The starting design was a 71-residue helical minibinder set against the molybdopterin synthase sulfur carrier subunit from Nitrosomonadales. All structures and effects described here came from computation, not from experiment.

Target sequence: MKIEIVYFGKPRENLNISQETVDVPDESLTLTGLLAWLSLRGELWAQEMNEDRVRCAVNQEFAGLARPLNENDEIAITAHYHGCSEFWINDSRLRPIEPRFRENPCS

Starting binder: SMERGFRLVSEVLREHPELTLSDFSEVNRNEAKKQRLVELMREALAEWSDVDPEDRREIRRDAVVFLMQQQ

Predicted complex (target, then binder):
Amino acid sequence: MKIEIVYFGKPRENLNISQETVDVPDESLTLTGLLAWLSLRGELWAQEMNEDRVRCAVNQEFAGLARPLNENDEIAITAHYHGCSEFWINDSRLRPIEPRFRENPCS
Amino acid sequence: SMERGFRLVSEVLREHPELTLSDFSEVNRNEAKKQRLVELMREALAEWSDVDPEDRREIRRDAVVFLMQQQ
């Protein structure tokens, strides 16, 4: 099964990869299964592909880790950031000045 | 590359003052609200001049990624 993976945030930075196309070995894999399969590449991949750290989107939509993969899916993988994007947002609705956004700065 | 995704989200929120970042939260289990948000982003992006299909896919993806990073 052929899929495209695009990396953002810490996975992109720490793995030094922005995008790849892969043939996954099982047509019944979920996003969880994909993360596990990528983790087999090495120690750094196992650290970055941790289910507790990553967030995934499929075909430009929000996706849970139980989502099945299909041929030609585009998978976006990122980590959640606590407060890192607050330096880019001036709209109060996008990034309100709230303590919880400032309590967990990305650094 | 994430700049255009951020601009798209910003535009939707400006045009729809009833929406907040919590409406986009990954932990929000309201699939209809998430689907409405995706449709609003698609509609807003259609007004951007001369954006080809590949750019549209990238911008929408980047907007979703931006929202996921706010968790």
């Amino acid at each position: 099964m052929k899929i495209e993976i695009v990396y953002f945030g810490k996975p992109r930075e720490n793995l030094n990869i922005s995008q790849e196309t892969v043939d996954v070995p099982d047509e019944s894999l979920t996003l969880t299964g994909l993360l596990a399969w990528l983790s087999l590449r090495g120690e750094l991949w196992a650290q970055e592909m941790n289910e507790d750290r990553v967030r995934c989107a499929v075909n430009q939509e929000f996706a849970g880790l139980a989502r099945p993969l299909n041929e030609n899916d585009e998978i976006a993988i990122t980590a959640h950031y606590h407060g890192c994007s607050e330096f880019w947002i001036n709209d109060s609705r996008l990034r309100p000045i709230e303590p919880r956004f400032r309590e967990n700065p990305c650094s | 590359s994430m700049e255009r995704g951020f601009r798209l989200v910003s535009e939707v929120l400006r045009e729809h003052p009833e929406l907040t970042l919590s409406d986009f939260s990954e932990v929000n289990r309201n699939e209809a609200k998430k689907q409405r948000l995706v449709e609003l982003m698609r509609e807003a992006l259609a007004e951007w001049s001369d954006v080809d299909p590949e750019d549209r896919r990238e911008i929408r993806r980047d907007a979703v990624v931006f929202l996921m990073q706010q968790q």

The binder's third helix lay across the target's strands and neighbouring loops. Its Arg61 formed a salt bridge with target Glu74 and rested against Val6, Phe8, Gln60 and Ala76. Binder Val65 touched Phe8 and Thr78, Met68 lay among Arg55, Cys56, Ala57, Phe62 and Thr78, and Gln69 hydrogen-bonded to Thr78. Binder Lys34, Val64 and Leu67 gathered around target Phe62. Elsewhere, binder Glu26 paired with target Arg55, and binder Phe6 met Ile89 and Leu94.

## Candidate 1: positions 21 and 57

With Leu21Phe and Arg57Lys, predicted binding was weaker than for the starting design, which remained the running best. Leu21, in a binder loop, had only grazed target Arg95, whereas the phenylalanine settled against Ile89 and Leu94. Lys57, in the third helix, made firmer contact with target Gln60 than the arginine had. These added contacts did not explain the decline.

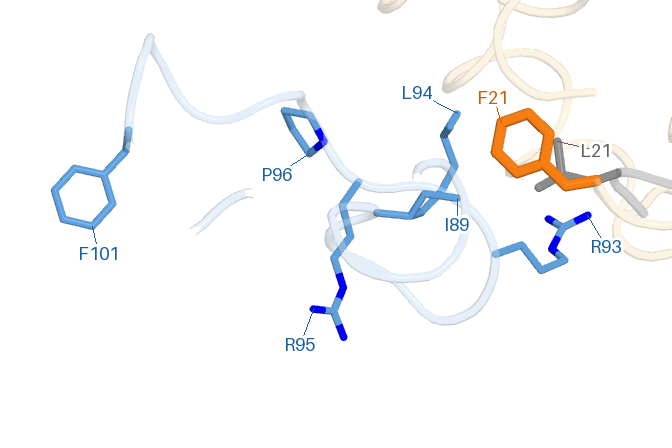
Leu21Phe near target Ile89, Leu94 and Arg95, with the old side chain gray, the new one orange and target residues blue. Dashes in these pictures mark polar contacts in a single prediction; some don't hold up in repeat predictions, and the text doesn't count them.

## Candidate 2: positions 17 and 61

Pro17Gln and Arg61Phe sent computed binding sharply down, and the binder could not be placed with confidence. Pro17, in a loop, had no lasting target contact. Arg61 had combined nonpolar contact along its stem with a salt bridge to target Glu74, which phenylalanine cannot form. That loss was the likelier cause, although removing proline may also have loosened the loop.

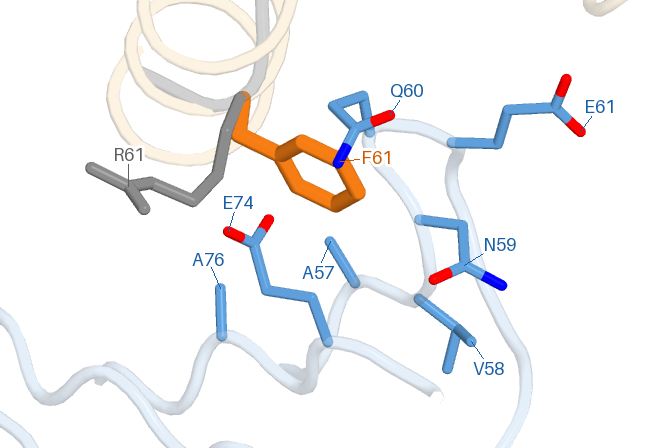
Arg61Phe laid onto the earlier pose, near target Gln60, Glu74 and Ala76.

## Candidate 3: positions 6 and 57

The modelled interface deteriorated with Phe6Arg and Arg57Leu. Arginine in the first helix lost the phenylalanine's contacts with target Ile89 and Leu94, while Leu57 leaned on Gln60. The binder shifted, separating its Glu26 from target Arg55 and its Val64 from Glu61. Both candidates lacking Arg57 had now declined, though neither isolated that replacement.

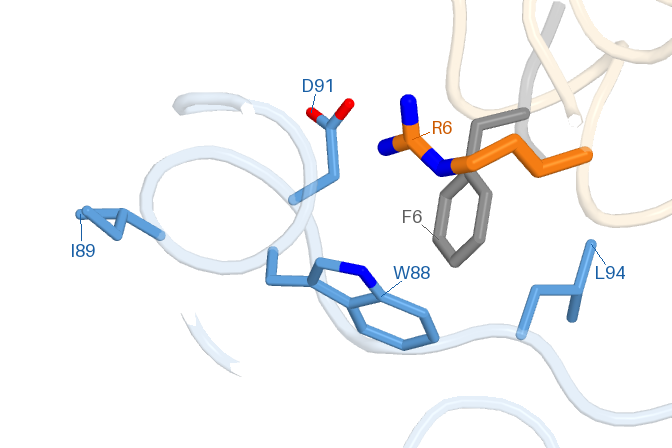
Phe6Arg beside target Trp88, Ile89 and Leu94.

## Candidate 4: positions 64 and 68

Val64Asp with Met68Ile was expected to reduce affinity greatly, and no reliable binding arrangement emerged. Aspartate would put a negative charge where valine had touched target Glu61 and Phe62. Isoleucine, shorter and branched, might not follow methionine's path along target Arg55, Cys56 and Ala57. Either could have disrupted the third helix's seating.

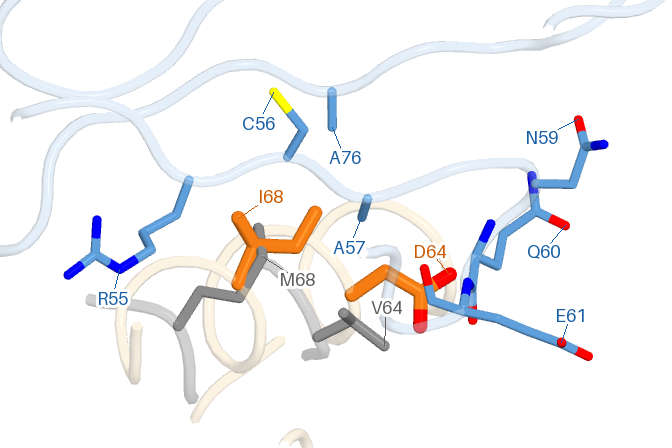
Val64Asp and Met68Ile laid onto the earlier pose, near target Arg55, Cys56, Ala57 and Glu61.

## Candidate 5: positions 65 and 68

For Val65Arg and Met68Lys, the predicted effect was strongly negative, leaving the binder's position uncertain. Val65 had covered target Phe8 and Thr78, and Met68 had reached Ala57 and Phe62. Burying charged groups against this largely nonpolar surface would probably cost more in lost hydration than it could return.

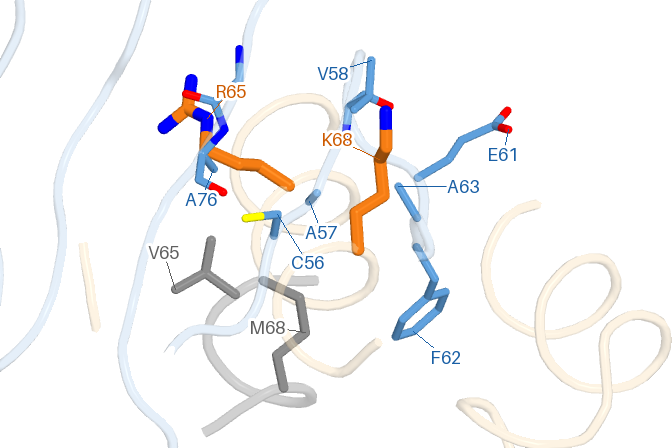
Val65Arg and Met68Lys laid onto the earlier pose, near target Ala57, Phe62 and Ala76.

## Candidate 6: positions 6 and 9

Phe6Lys and Val9Ile left computed binding essentially unchanged, so the starting design stayed. Lysine gave up the contacts with target Ile89 and Leu94, and neither valine nor isoleucine at position 9 engaged the target steadily. Binder Val64 also lost target Glu61. Phe6 thus appeared dispensable, suggesting that its removal alone did not explain candidate 3.

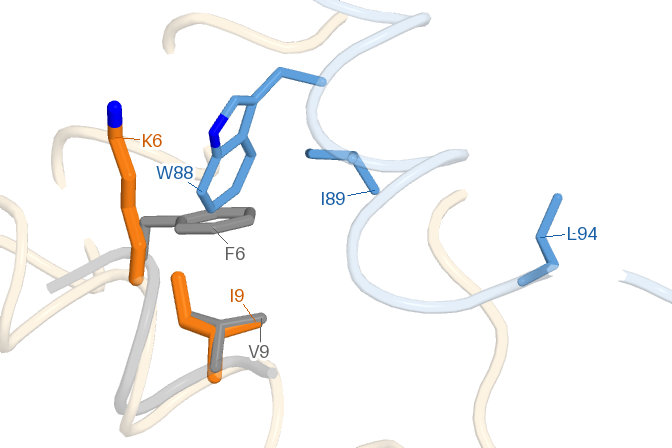
Phe6Lys and Val9Ile near target Trp88, Ile89 and Leu94.

## Candidate 7: positions 34 and 69

Predicted binding weakened with Lys34Met and Gln69Leu. Met34, in the second helix, kept lysine's contact with target Phe62. Leu69 still touched target Thr78 but could not hydrogen-bond to it, and exchanged Tyr81 for Phe87. Binder Glu26 lost target Arg55, and Val65 lost Thr78. The decline could have come from either replacement.

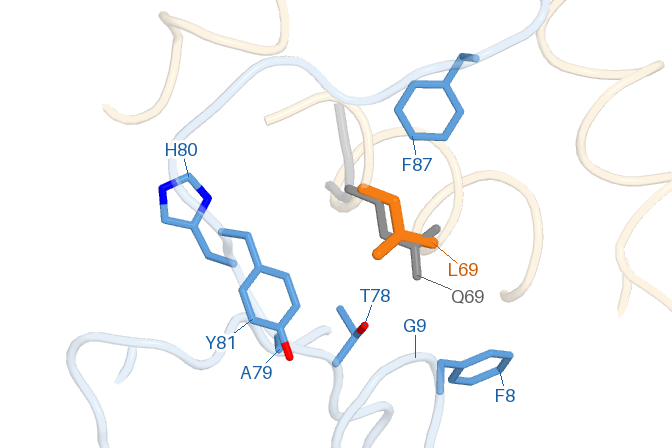
Gln69Leu among target Thr78, Tyr81 and Phe87.

## Candidate 8: positions 6 and 38

Phe6Leu with Val38Ile had a neutral predicted effect and was not kept. Leu6 touched target Phe101 instead of Ile89 and Leu94. In the second helix, the larger Ile38 reached target Glu61 and Phe62, where valine had merely brushed Glu61, but binder Val64 lost Glu61. Contacts seemed to be redistributed without net gain.

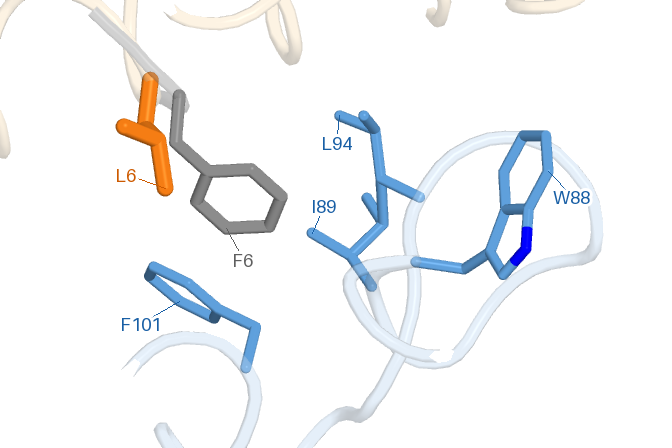
Phe6Leu near target Ile89, Leu94 and Phe101.

## Candidate 9: positions 9 and 65

Val9Ala and Val65Ala made the modelled interface deteriorate severely, with no trustworthy placement of the binder. Alanine at 65 would leave a gap over target Phe8 and Thr78. Together with candidate 5, this suggested a need for valine's size and nonpolar character, although shrinking Val9, which had no steady target contact, might have destabilized the binder itself.

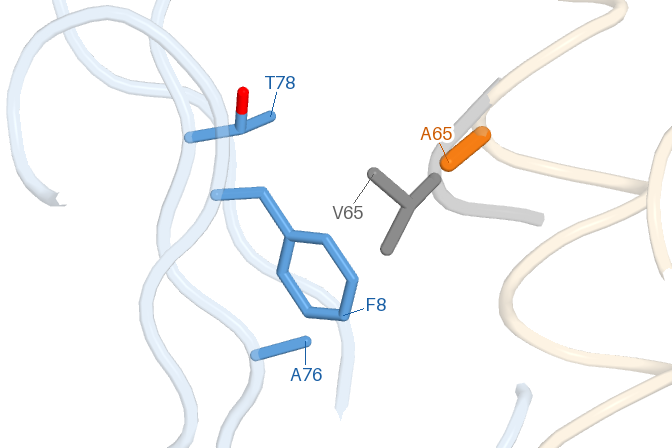
Val65Ala laid onto the earlier pose, facing target Phe8, Ala76 and Thr78.

## Candidate 10: positions 10 and 34

Computed binding dropped steeply with Ser10Leu and Lys34Met, and the complex was too uncertain to interpret. Ser10, in the first helix, had skimmed target Asp91 and Leu94, so leucine may have crowded that spot. Met34 had preserved the contact with target Phe62 in candidate 7, but that candidate had declined too.

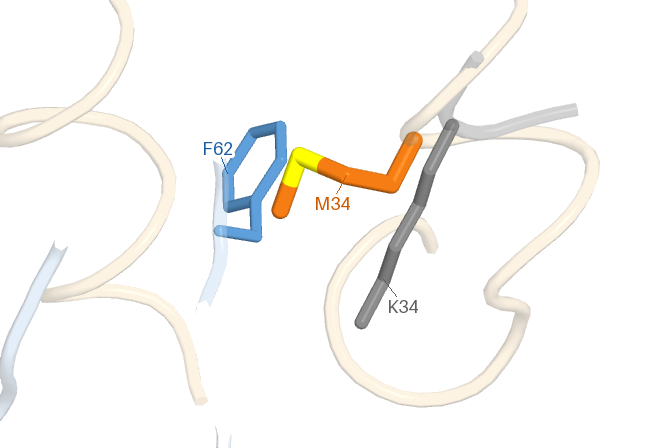
Lys34Met laid onto the earlier pose, beside target Phe62.

## Candidate 11: positions 34 and 70

Lys34Leu and Gln70Tyr gave much weaker predicted binding. Leu34 still met target Phe62, while Tyr70, at the end of the third helix, lost glutamine's faint contacts with Ser85, Ile89 and Phe101. These small differences did not account for so large a fall. Every nonpolar replacement of Lys34 had accompanied a decline, hinting that its charge mattered.

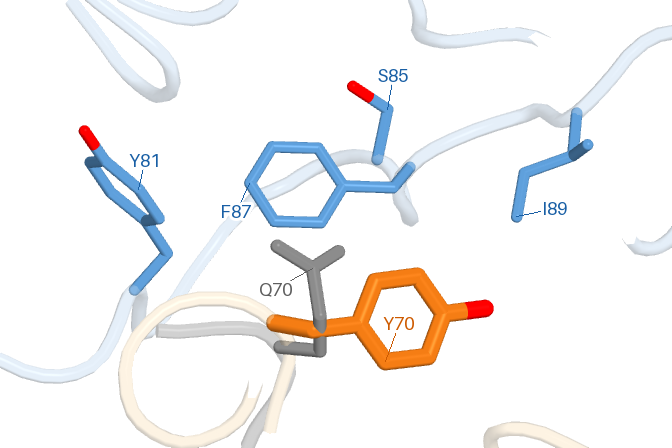
Gln70Tyr near target Ser85, Phe87 and Ile89.

## Candidate 12: positions 26 and 58

Glu26Arg with Glu58Val was expected to enhance affinity, and this became the running best. Arg26 still lay against target Arg55, but the salt bridge gave way to neighbouring like charges. Position 58, in the third helix, had no steady target contact before or after, and binder Val64 lost target Glu61. The contacts did not explain the gain. Removing two acidic side chains may have suited a region carrying target Glu51, Asp52 and Glu61.

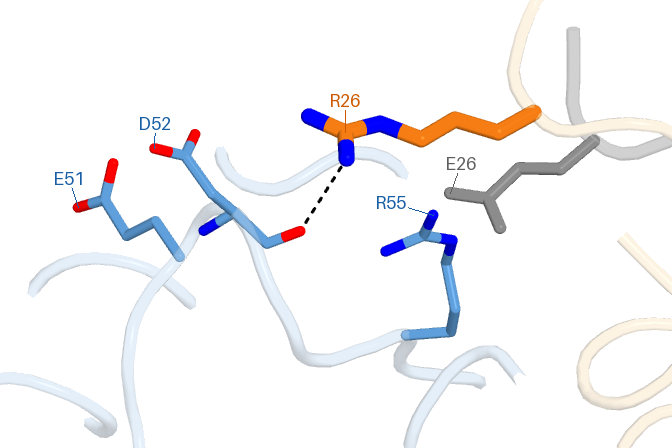
Glu26Arg near target Glu51, Asp52 and Arg55.

## Candidate 13: positions 35 and 54

The predicted effect of Gln35Asp and Glu54Asp was negative relative to the new running best. Neither position engaged the target before or after, and binder Phe66 even gained contact with target Phe87. Aspartate is a poor helix former, so the cost may have arisen within the second and third helices.

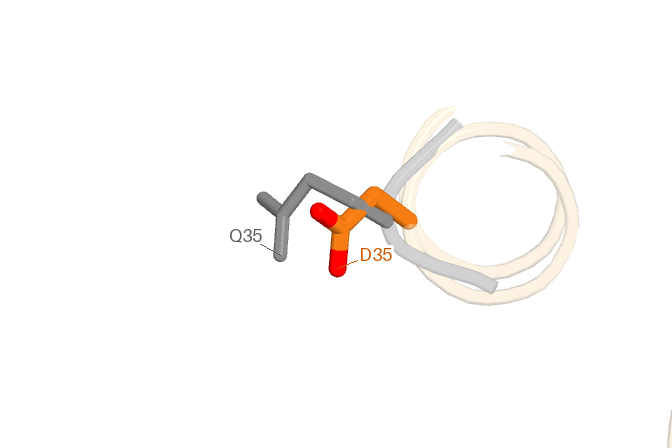
Gln35Asp, with no target residue close enough to draw.

## Candidate 14: positions 22 and 41

Computed binding went up with Ser22Asp and Met41Leu, and both were carried forward. Neither the loop position 22 nor position 41 in the second helix held a target contact, yet the binder shifted. Its Ser10 met target Ile89, Leu13 met Arg93, and His16 formed a backbone hydrogen bond to Arg93, while Leu21 parted from Ile89. The benefit was presumably indirect, through the binder's shape.

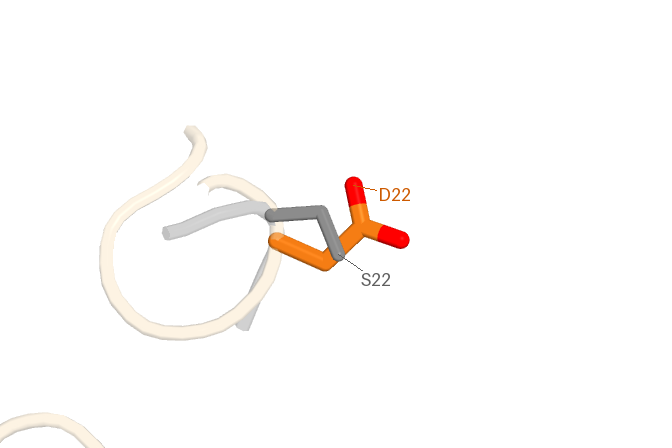
Ser22Asp, with no target residue within drawing range.

## Candidate 15: positions 6 and 69

Phe6Val and Gln69Ser made little difference to predicted binding, and the running best stood. Val6 kept phenylalanine's contacts, by now target Phe87 and Ile89. Ser69 lost the hydrogen bond to Thr78 and only brushed Ala79 and Tyr81. Binder Phe24 gained target Arg93, while Arg26 and Gln70 lost hydrogen bonds to the target backbone. The Thr78 bond therefore seemed expendable in this setting.

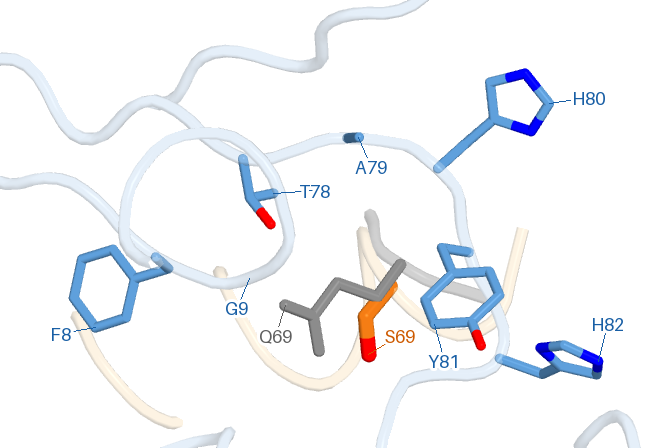
Gln69Ser near target Thr78, Ala79 and Tyr81.

## Candidate 16: positions 19 and 33

With Leu19Phe and Lys33Pro, the modelled interface improved, giving a new running best. Leu19, in a loop, had made a backbone hydrogen bond to target Arg93, whereas Phe19 paired backbone to backbone with Leu94. Position 33, in the second helix, stayed clear of the target.

The binder shifted again. Its Leu21 regained target Ile89, Phe24 reached Leu94, and Ser10 moved from Ile89 to Pro96, while Phe6 lost Ile89 and Leu13 lost a backbone hydrogen bond to Arg93. A better fit against this target loop plausibly helped, but neither replacement could be credited alone.

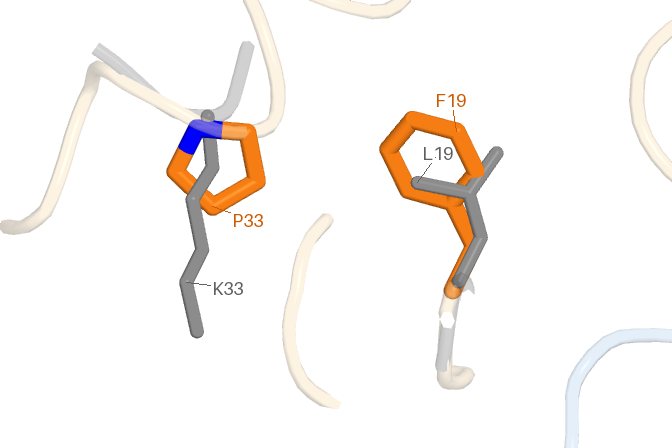
Leu19Phe and Lys33Pro with the old binder laid onto the new pose and no target residue close enough to draw.

## Candidate 17: positions 17 and 69

Pro17Glu and Gln69Arg drove computed binding far down. Glu17 grazed target Arg93 just as proline had. Arg69 still touched Thr78 and Tyr81 but lost glutamine's hydrogen bond to the former and backbone pairing with the latter, and binder Leu37 left target Phe62. Since serine had been tolerated at 69, bulk or charge may have mattered more than the Thr78 bond. Losing Pro17 was also suspect, as in candidate 2.

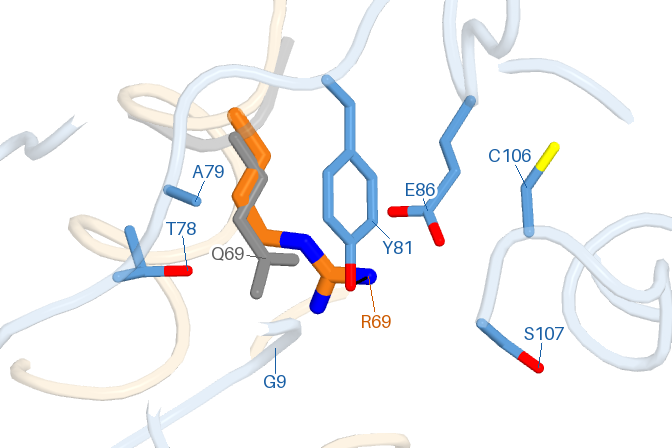
Gln69Arg near target Thr78, Ala79 and Tyr81.

## Candidate 18: positions 1 and 48

Ser1Asn with Trp48Tyr was expected to reduce affinity and was not kept. Both loop positions lacked steady target contact throughout. Binder Arg60 gained a hydrogen bond to target Gln60, and Ser10 lost Pro96, which left the decline largely unexplained.

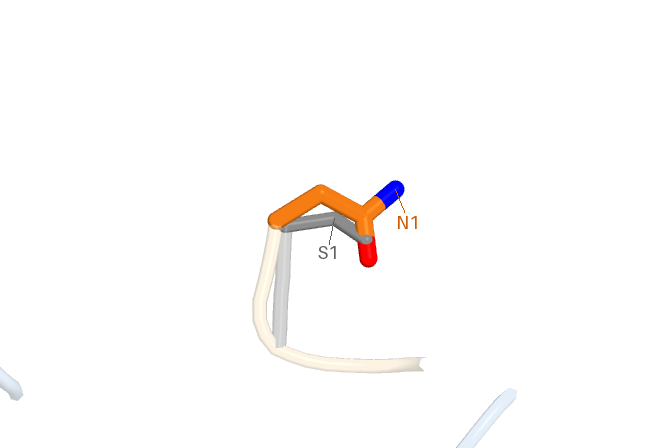
Ser1Asn, with no target residue near enough to show.

## The resulting design

Candidate 16 was the best overall, with a confidently modelled interface and much stronger predicted binding than the start. It carried Leu19Phe, Ser22Asp, Glu26Arg, Lys33Pro, Met41Leu and Glu58Val.

Final binder: SMERGFRLVSEVLREHPEFTLDDFSRVNRNEAPKQRLVELLREALAEWSDVDPEDRRVIRRDAVVFLMQQQ

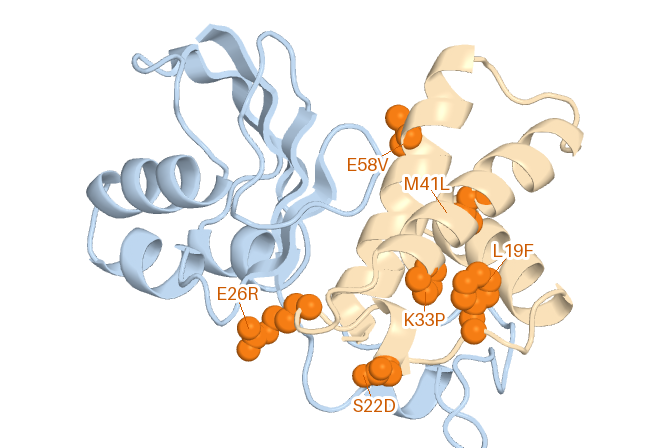
The final complex, with the target pale blue, the binder pale orange and side chains differing from the start as orange spheres.

## What this target wants

The predictions favored preserving the third helix's central contacts: a long cationic side chain at binder position 61 for target Glu74, compact nonpolar valines at 64 and 65 for Phe62 and Phe8, and flexible methionine at 68 across Arg55, Cys56 and Ala57. They also favored keeping binder Lys34 beside target Phe62, Arg57 for Gln60 and Glu74, and a neutral polar residue at 69 near Thr78.

In the final model, binder Leu13, Leu21 and Phe24 provided nonpolar partners for target Trp88, Ile89 and Leu94, supported by Phe19's backbone pairing with Leu94. Position 6 tolerated varied side chains, and the original salt bridge to target Arg55 was unnecessary.

The predictions argued against charges at binder positions 64, 65 and 68, shrinking Val65, and removing Arg61, Lys34 or Pro17. Because replacements always came in pairs, these individual preferences remained inferences.